Sequence changes in a nanobody against UPF0102 protein Rhola_00005160

Target, UPF0102 protein Rhola_00005160 from Actinomycetota: MAQNQIVGKYGEDLAEQYLRDRGYQIVDRNWRCASGEIDLVASHHGRYIFVEVKTRNGSGFGHPFEAITAQKVARMRRLVSQWCLANQKSGVDVRLDAIAVLISGGRVAVEHLKQVF

Starting binder, a 118-residue nanobody (VHH): QVQLVETGGGLVQPGGSLKLSCAASGSTSSIVLVGWYRQAPGKQRELVATMMSTGRTNSEDSVKGRFTISRDNAKNTVYLQMNSLKPEDTAVYYCNAIARSPDYREYWGQGTQVTVSS

Predicted starting complex, target first:
């Protein structure tokens, strides 16, 4: 539990670095509202990118992201709308991504799934 | 191409302090994250504290307020200051780094033993 929280933060740090290395600018991190949390907000090529990060450390269990359901998509879109309202970003181009971080066997694998919500 | 060497372990009484050092050499400019892990006998290795290249730190709840991770960039060295040590802190402590080269890779030190016993 506490160990899972620190592993999650470590994975978010790796995801942030991954995006910075690829020319993304990090705009917000762990942004909260009454209905939930957005892990990362970035800008890239005139677009705002909203990212959910999942991390798996060493156990050999399956892929960090399970099926992305219609309900999960709807929840993420509501969070994005709230962020846009709070940050006065009406009418901006947005993209909703996922990043999976797998830490195993001396390797760190980062999988960036664009436009999956 | 990153080498990590831990020092500073030893035997200490409960309530005591130790400062661990992790000296990095090789392609140190490629390091993006550093951290300390520990492994007690018969247990899985667990993450204790981390530091991002931006300076952001995270610590596991059982060590918050007692352990502090810090860095001396001129020496390419990361530290773990451990205060108010408890017998439950007894473990081998490992330094860890994630570096770009050209994919992200994980590097480990050899470990240093910390024993907290009266």
């Amino acid at each position: 539990m506490a160990q899972n929280q620190i592993v999650g933060k470590y994975g978010e740090d790796l995801a942030e670095q991954y995006l910075r290395d690829r020319g993304y600018q990090i705009v917000d991190r762990n942004w909260r509202c009454a209905s939930g949390e957005i892990d990362l907000v970035a800008s890239h090529h005139g677009r705002y990118i909203f990212v959910e990060v999942k991390t798996r450390n060493g156990s050999g269990f399956g892929h960090p992201f399970e099926a992305i359901t219609a309900q999960k998509v709807a929840r993420m879109r509501r969070l994005v709308s709230q962020w846009c309202l709070a940050n006065q970003k009406s009418g901006v181009d947005v993209r909703l991504d996922a990043i999976a971080v797998l830490i195993s066997g001396g390797r760190v694998a980062v999988e960036h799934l664009k436009q999956v919500f | 191409q990153v080498q990590l060497v831990e020092t500073g372990g030893g035997l200490v009484q409960p309530g005591g302090s130790l400062k661990l050092s992790c000296a990095a050499s090789g392609s140190t400019s490629s390091i993006v994250l550093v951290g300390w892990y520990r492994q007690a006998p018969g247990k899985q290795r667990e993450l204790v504290a981390t530091m991002m290249s931006t300076g952001r730190t995270n610590s596991e709840d059982s060590v918050k307020g007692r352990f502090t991770i810090s860095r001396d960039n001129a020496k390419n060295t990361v530290y773990l200051q451990m205060n108010s040590l408890k017998p439950e802190d007894t473990a081998v402590y490992y330094c860890n780094a994630i570096a770009r080269s050209p994919d992200y890779r994980e590097y480990w030190g050899q470990g240093t033993q910390v024993t907290v016993s009266s």

The site is mostly helical, running from the target's A2 to R22 and mixing hydrophobic and aromatic side chains (I6, V7, Y10, L14, Y18) with charged ones (K9, D13, E16, R20, D21). The target's strand residues R29, N57, I103, V108 and V110 and its loop residue G106 complete it.

All structures and effects of sequence changes here are inferred by computer prediction, and none is measured. Numbering is sequential along each chain rather than by an antibody scheme. Each mutant is built on and compared with the template, the best design so far. The first template is the starting binder, which the model cannot place reliably on the target.

1. N58Y replaces a small amide in CDR2 with an aromatic ring. With the template's placement uncertain, N58 has no assignable partners. For the N58Y mutant, the predicted binding affinity declines. Its placement is just as uncertain, so contacts cannot explain the drop, and N58 stays.

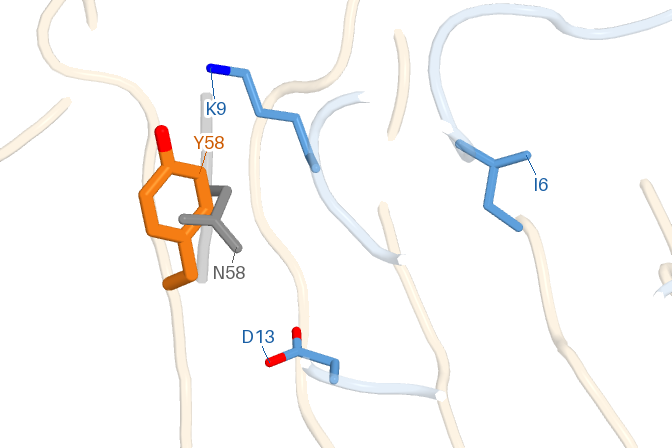
N58Y beside the target's I6, K9 and D13, with the old side chain gray, the new one orange and target residues blue. In every panel, a dashed line is a polar contact in that particular model; the text counts only contacts that most of the models share.

2. N96V puts a branched hydrophobic residue at the base of CDR3, where N96 likewise has no assignable partners. The N96V mutant's modelled grip on the target is tighter than before. V96 makes no consistent contact with the target, so the benefit is probably indirect: valine favors strand conformations and may steady the foot of the loop. This mutant becomes the template.

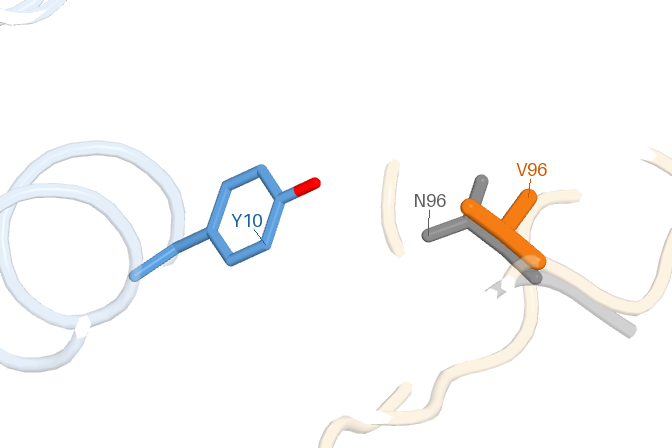
N96V, shown with the target's Y10.

3. M52S/S53M swaps two neighboring CDR2 residues. M52 lies against the target's D13, and S53 only grazes its Q17. In silico, the mutant's affinity improves greatly over the template. S52 still rests on D13 and M53 still just reaches Q17, but contacts appear elsewhere: the binder's L33, L47 and Y104 now meet the target's D13, V7 and L14, respectively. A smaller residue at 52 may let the binder settle closer to the helix, although neither replacement can be credited alone. Both are carried forward.

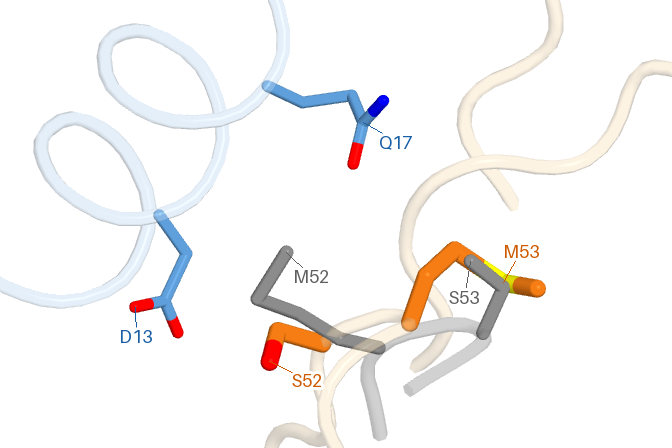
M52S/S53M near the target's D13 and Q17.

4. V34I/Y104R changes CDR1 and CDR3 together. V34 has no regular target partner. Y104 lies against the target's L14, Y18, V108 and V110, hydrogen-bonds to D21 and makes a backbone-to-backbone hydrogen bond with V108. Once V34I/Y104R is made, the binder is predicted to grip far more loosely than the template does. The model no longer settles on a placement. A positive charge facing a largely hydrophobic patch is a plausible cause, but this pair cannot separate it from V34I. Neither is kept.

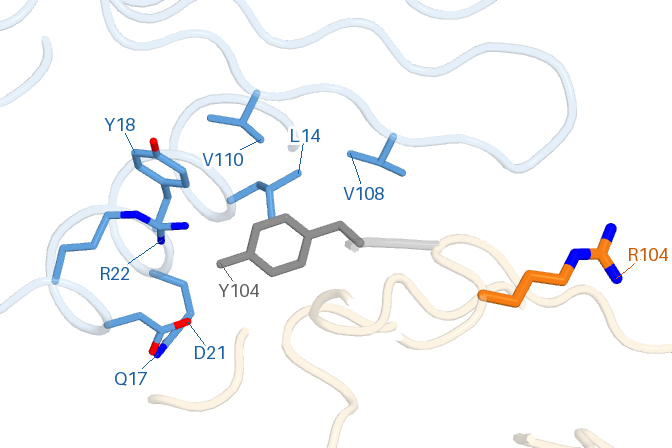
Y104R, laid onto the earlier design's pose, with the target's L14, Q17, Y18, D21, R22, V108 and V110.

5. Y104L puts an aliphatic side chain in place of the CDR3 ring that covers the target's L14, Y18, V108 and V110. For the Y104L mutant, the computed affinity declines steeply. L104 finds no lasting partner, and the binder's S52 and N58 both lose their contacts with the target's D13. Hydrophobicity alone seems insufficient here, and the disturbance reaches as far as CDR2. The template is unchanged.

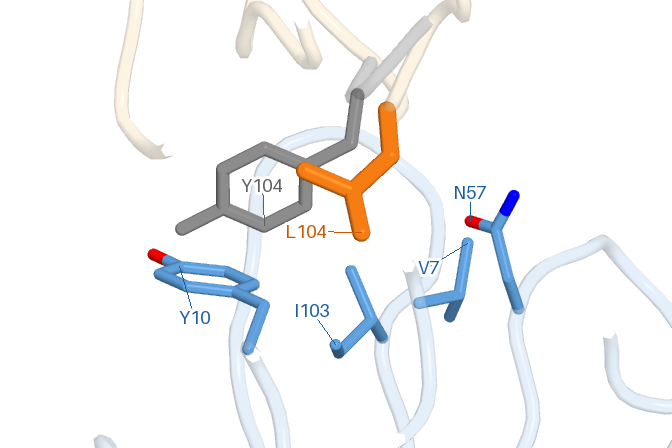
Y104L, with the old binder laid onto the new pose, and the target's V7, Y10, N57 and I103.

6. Y104D substitutes a short acid for the same tyrosine, whose partners include the target's D21 as well as the hydrophobic patch. The Y104D mutant's predicted grip is much looser than before. No reliable complex emerges. Aspartate would probably be costly to bury against the patch and could be repelled by D21, so the replacement is dropped.

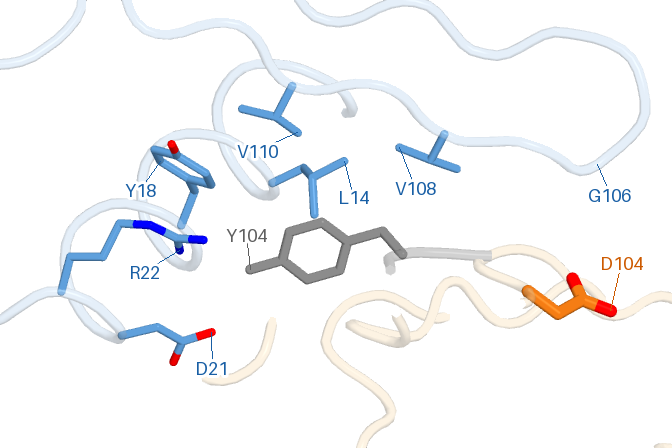
Y104D, laid onto the earlier design's pose, with the target's L14, Y18, D21, R22, G106, V108 and V110.

7. I98V/Y104P alters two CDR3 residues. I98 rests on the target's Y10 and L14, while Y104 spans the patch from L14 to V110. In silico, the mutant's affinity is on par with the template. V98 keeps only L14, and P104 keeps only the backbone hydrogen bond with V108. The binder's E106 no longer sits against the target's G106, but its D103 gains a salt bridge with the target's R107. That bridge and a stiffer loop may offset the lost packing, though the two replacements are not separated. The ring at 104 thus appears dispensable in at least one setting. With no gain, the template stays.

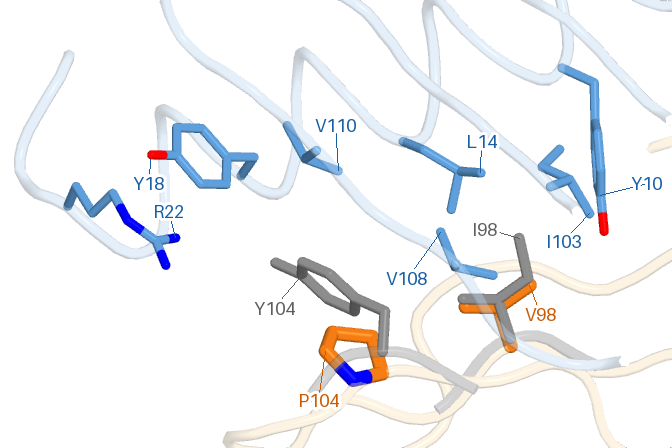
I98V/Y104P among the target's Y10, L14, Y18, R22, I103, V108 and V110.

8. E106Q removes a charge from CDR3 while keeping the side chain's shape. The binder's E106 hydrogen-bonds to the target's Y10 and lies against the target's G106, with a hydrogen bond between their backbones. Once E106Q is made, the binder is expected to grip more loosely than the template does. Q106 retains both G106 contacts and the binder's I98 reaches the target's V108, but the bond to Y10 is gone. A carboxylate is likely the better acceptor for that tyrosine's hydroxyl, and E106 is retained.

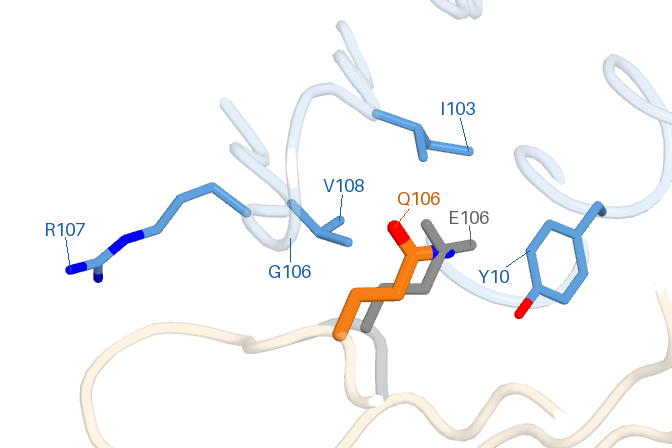
E106Q near the target's Y10, I103, G106, R107 and V108.

9. Y104F removes only the hydroxyl from the CDR3 tyrosine, which bonds to the target's D21 and V108 and covers the hydrophobic patch. For the Y104F mutant, the predicted affinity declines. F104 still meets Y18, V108 and V110, but L14 and both hydrogen bonds are lost, and the binder's S52 leaves the target's D13. The loss is smaller than with leucine, suggesting that the ring supplies much of the fit and the hydroxyl helps position it. Y104 stays.

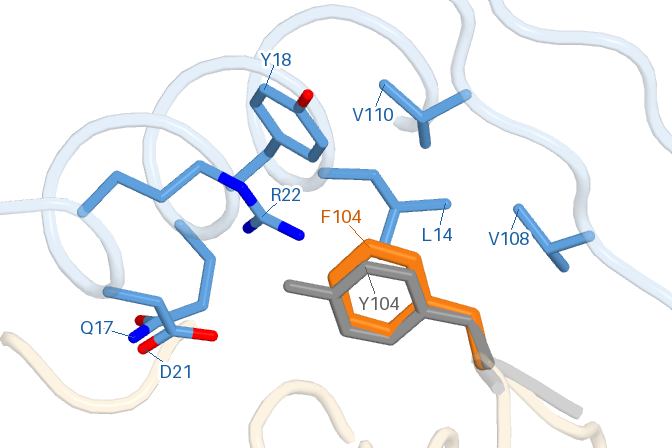
Y104F with the target's L14, Q17, Y18, D21, R22, V108 and V110.

10. S52V/R100N changes CDR2 and CDR3. S52 lies against the target's D13, and R100 forms a salt bridge with its D21. The mutant's computed grip is far looser than before. The model cannot dock it with any certainty. Valine could crowd D13, and asparagine lacks the charge for the bridge, so either or both may be responsible. Both are set aside.

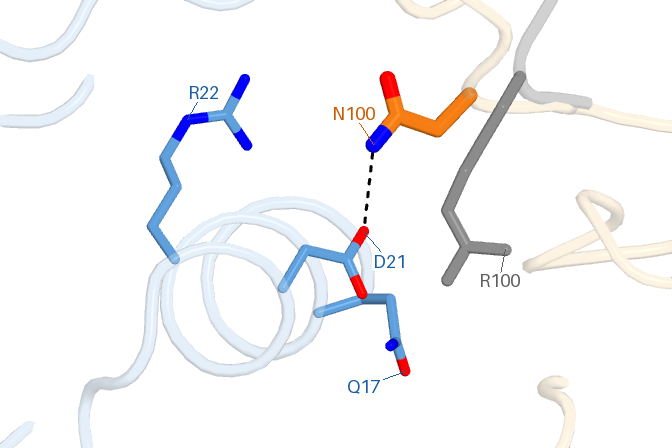
R100N near the target's Q17, D21 and R22.

11. Y104R is now made alone, replacing the ring that sits on the target's L14, Y18, V108 and V110. In silico, the mutant's affinity falls far below the template's. Again no dependable placement is found, so arginine is enough to produce the kind of loss seen in mutant 4. The nearby D21 apparently cannot compensate for a flexible, charged side chain on this patch. The template stands.

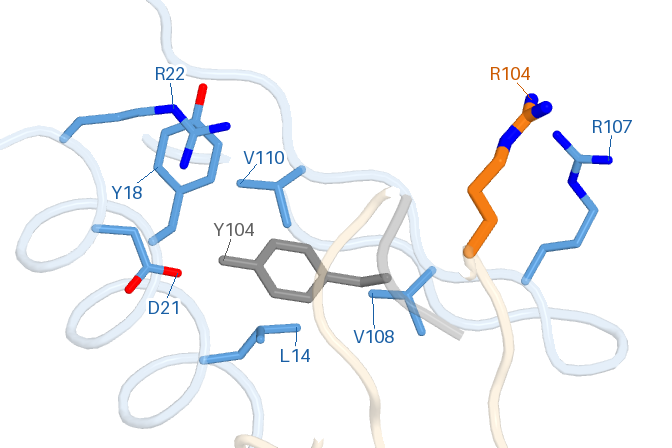
Y104R, laid onto the earlier design's pose, with the target's L14, Y18, D21, R22, R107, V108 and V110.

12. L33R introduces a long, basic side chain into CDR1, where L33 nestles against the target's Y10, D13 and L14. Once L33R is made, the binder is predicted to grip much more loosely than the template does. The complex has no well-defined arrangement. Arginine might in principle pair with D13, but this spot between Y10 and L14 is probably too snug and nonpolar for it. L33 is kept.

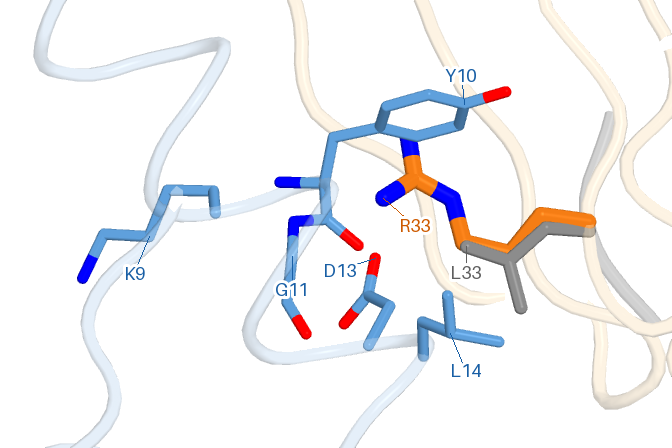
L33R, laid onto the earlier design's pose, with the target's K9, Y10, G11, D13 and L14.

13. E106L makes a hydrophobic residue of the CDR3 glutamate that contacts the target's Y10 and G106. For the E106L mutant, the modelled affinity declines sharply. As with glutamine, the G106 contacts survive, the binder's I98 gains the target's V108, and the hydrogen bond to Y10 disappears. The contacts do not explain why leucine fares worse than glutamine, though its lack of any polar side-chain group may matter. E106 stays.

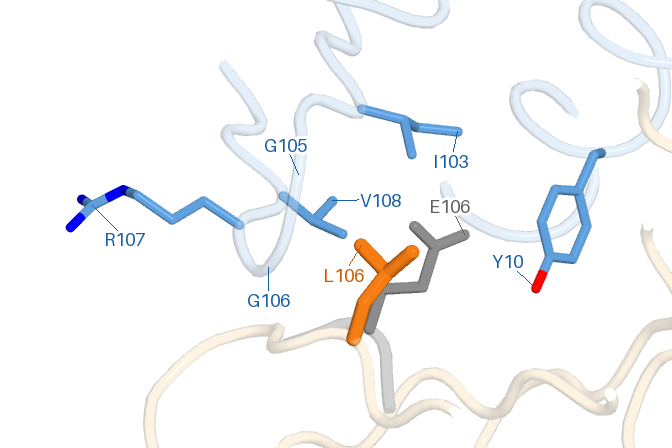
E106L near the target's Y10, I103, G105, G106, R107 and V108.

14. N58L exchanges the CDR2 amide for a nonpolar side chain of similar size. In the current template, N58 leans on the target's K9 and hydrogen-bonds to its D13. The N58L mutant's predicted grip is much looser than before. L58 keeps K9 but cannot bond to D13, which probably leaves that carboxylate short of a partner. A need for a compact polar residue would also fit the result with tyrosine in mutant 1. N58 is retained.

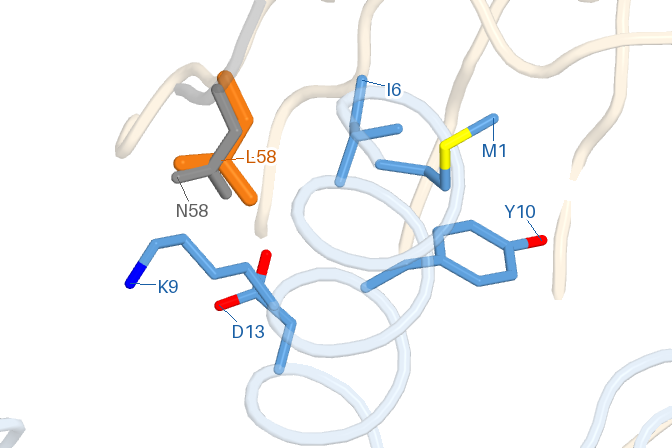
N58L with the target's M1, I6, K9, Y10 and D13.

15. S52Y places a large aromatic residue in CDR2, where the small S52 sits against the target's D13. In silico, the mutant's affinity declines greatly relative to the template. The model loses any firm placement. The ring likely has no room against the helix, consistent with the best results coming with serine rather than methionine or valine, although those comparisons each involve a second replacement. S52 stays.

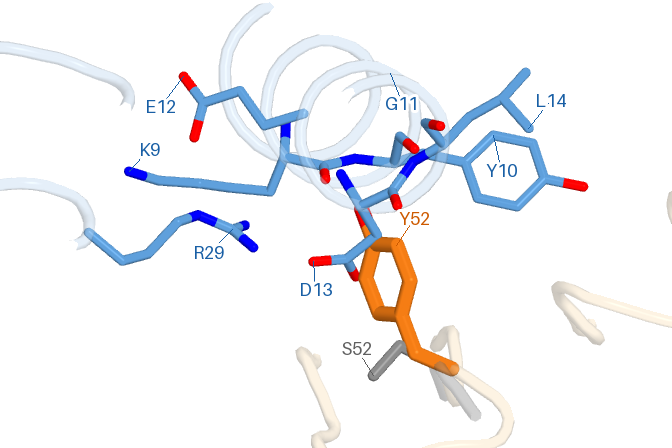
S52Y, laid onto the earlier design's pose, with the target's K9, Y10, G11, E12, D13, L14 and R29.

16. R56F replaces a CDR2 arginine that forms a salt bridge with the target's D13 and lies against its R29, like charge beside like. Once R56F is made, the binder is expected to grip far more loosely than the template does. F56 only brushes R29, and the bridge is gone. The binder's E106 also loses its bond to the target's Y10, while I98 gains the target's V108. The bridge seems to be worth more than relief from any repulsion, and R56 is kept.

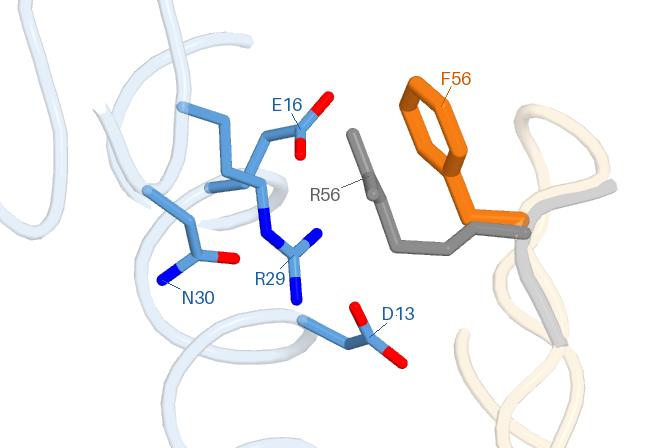
R56F near the target's D13, E16, R29 and N30.

17. T54R lengthens a CDR2 side chain and gives it a positive charge. T54 makes only glancing contact with the target's E16 and R20. For the T54R mutant, the predicted affinity improves. R54 lies against R20 despite their like charges, and the binder's I98 reaches the target's V108. Arginines can stack, so added contact may outweigh repulsion, but the contacts explain the gain only weakly: the I98 contact also appears in mutants 8, 13 and 16, which all fare worse. T54R joins the template.

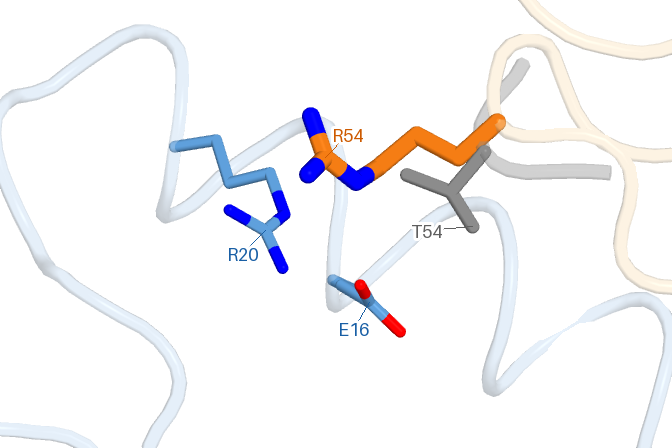
T54R beside the target's E16 and R20.

The best design overall is mutant 17, which carries M52S/S53M/T54R/N96V: QVQLVETGGGLVQPGGSLKLSCAASGSTSSIVLVGWYRQAPGKQRELVATMSMRGRTNSEDSVKGRFTISRDNAKNTVYLQMNSLKPEDTAVYYCVAIARSPDYREYWGQGTQVTVSS

Its predicted binding is far better than that of the starting binder, though the modelled interface is only moderately certain.

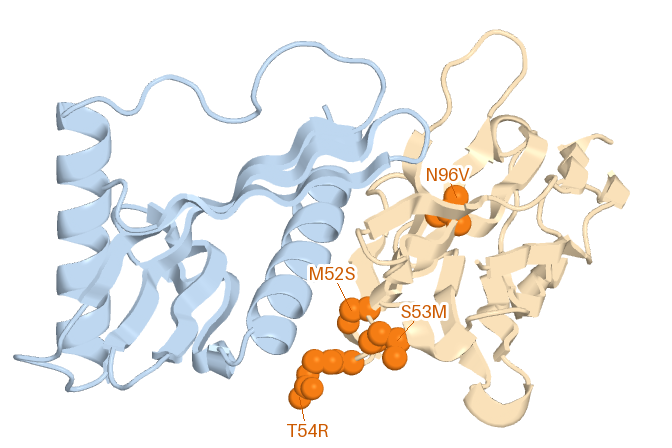
The whole final complex, with the target pale blue, the binder pale orange and the side chains that differ from the start as orange spheres.

The predictions favor a binder that covers the nonpolar face of the target's helix and gives its acids polar partners. The binder's L33 and I98 cover the target's Y10 and L14, with T50 also on Y10 and framework L47 on I6, V7 and Y10, although T50 and L47 are untested. Around the target's D13, the preferred binder residues are a small serine at 52, a hydrogen-bonding asparagine at 58 and a salt-bridging arginine at 56. The binder's R100 pairs with the target's D21, but its contribution is not isolated.

In CDR3, the predictions favor glutamate at 106, bonding to the target's Y10, and tyrosine at 104, lying on its L14, Y18, V108 and V110. The final model shows that packing without Y104's earlier hydrogen bonds, and only proline, together with I98V, matches tyrosine there. Valine at the binder's 96 seems to help indirectly, and arginine at 54 is preferred to threonine. The changes to avoid are arginine at 33, a charge or leucine at 104, a bulky ring at 52, and hydrophobic replacements that remove the polar contacts of 56, 58 or 106.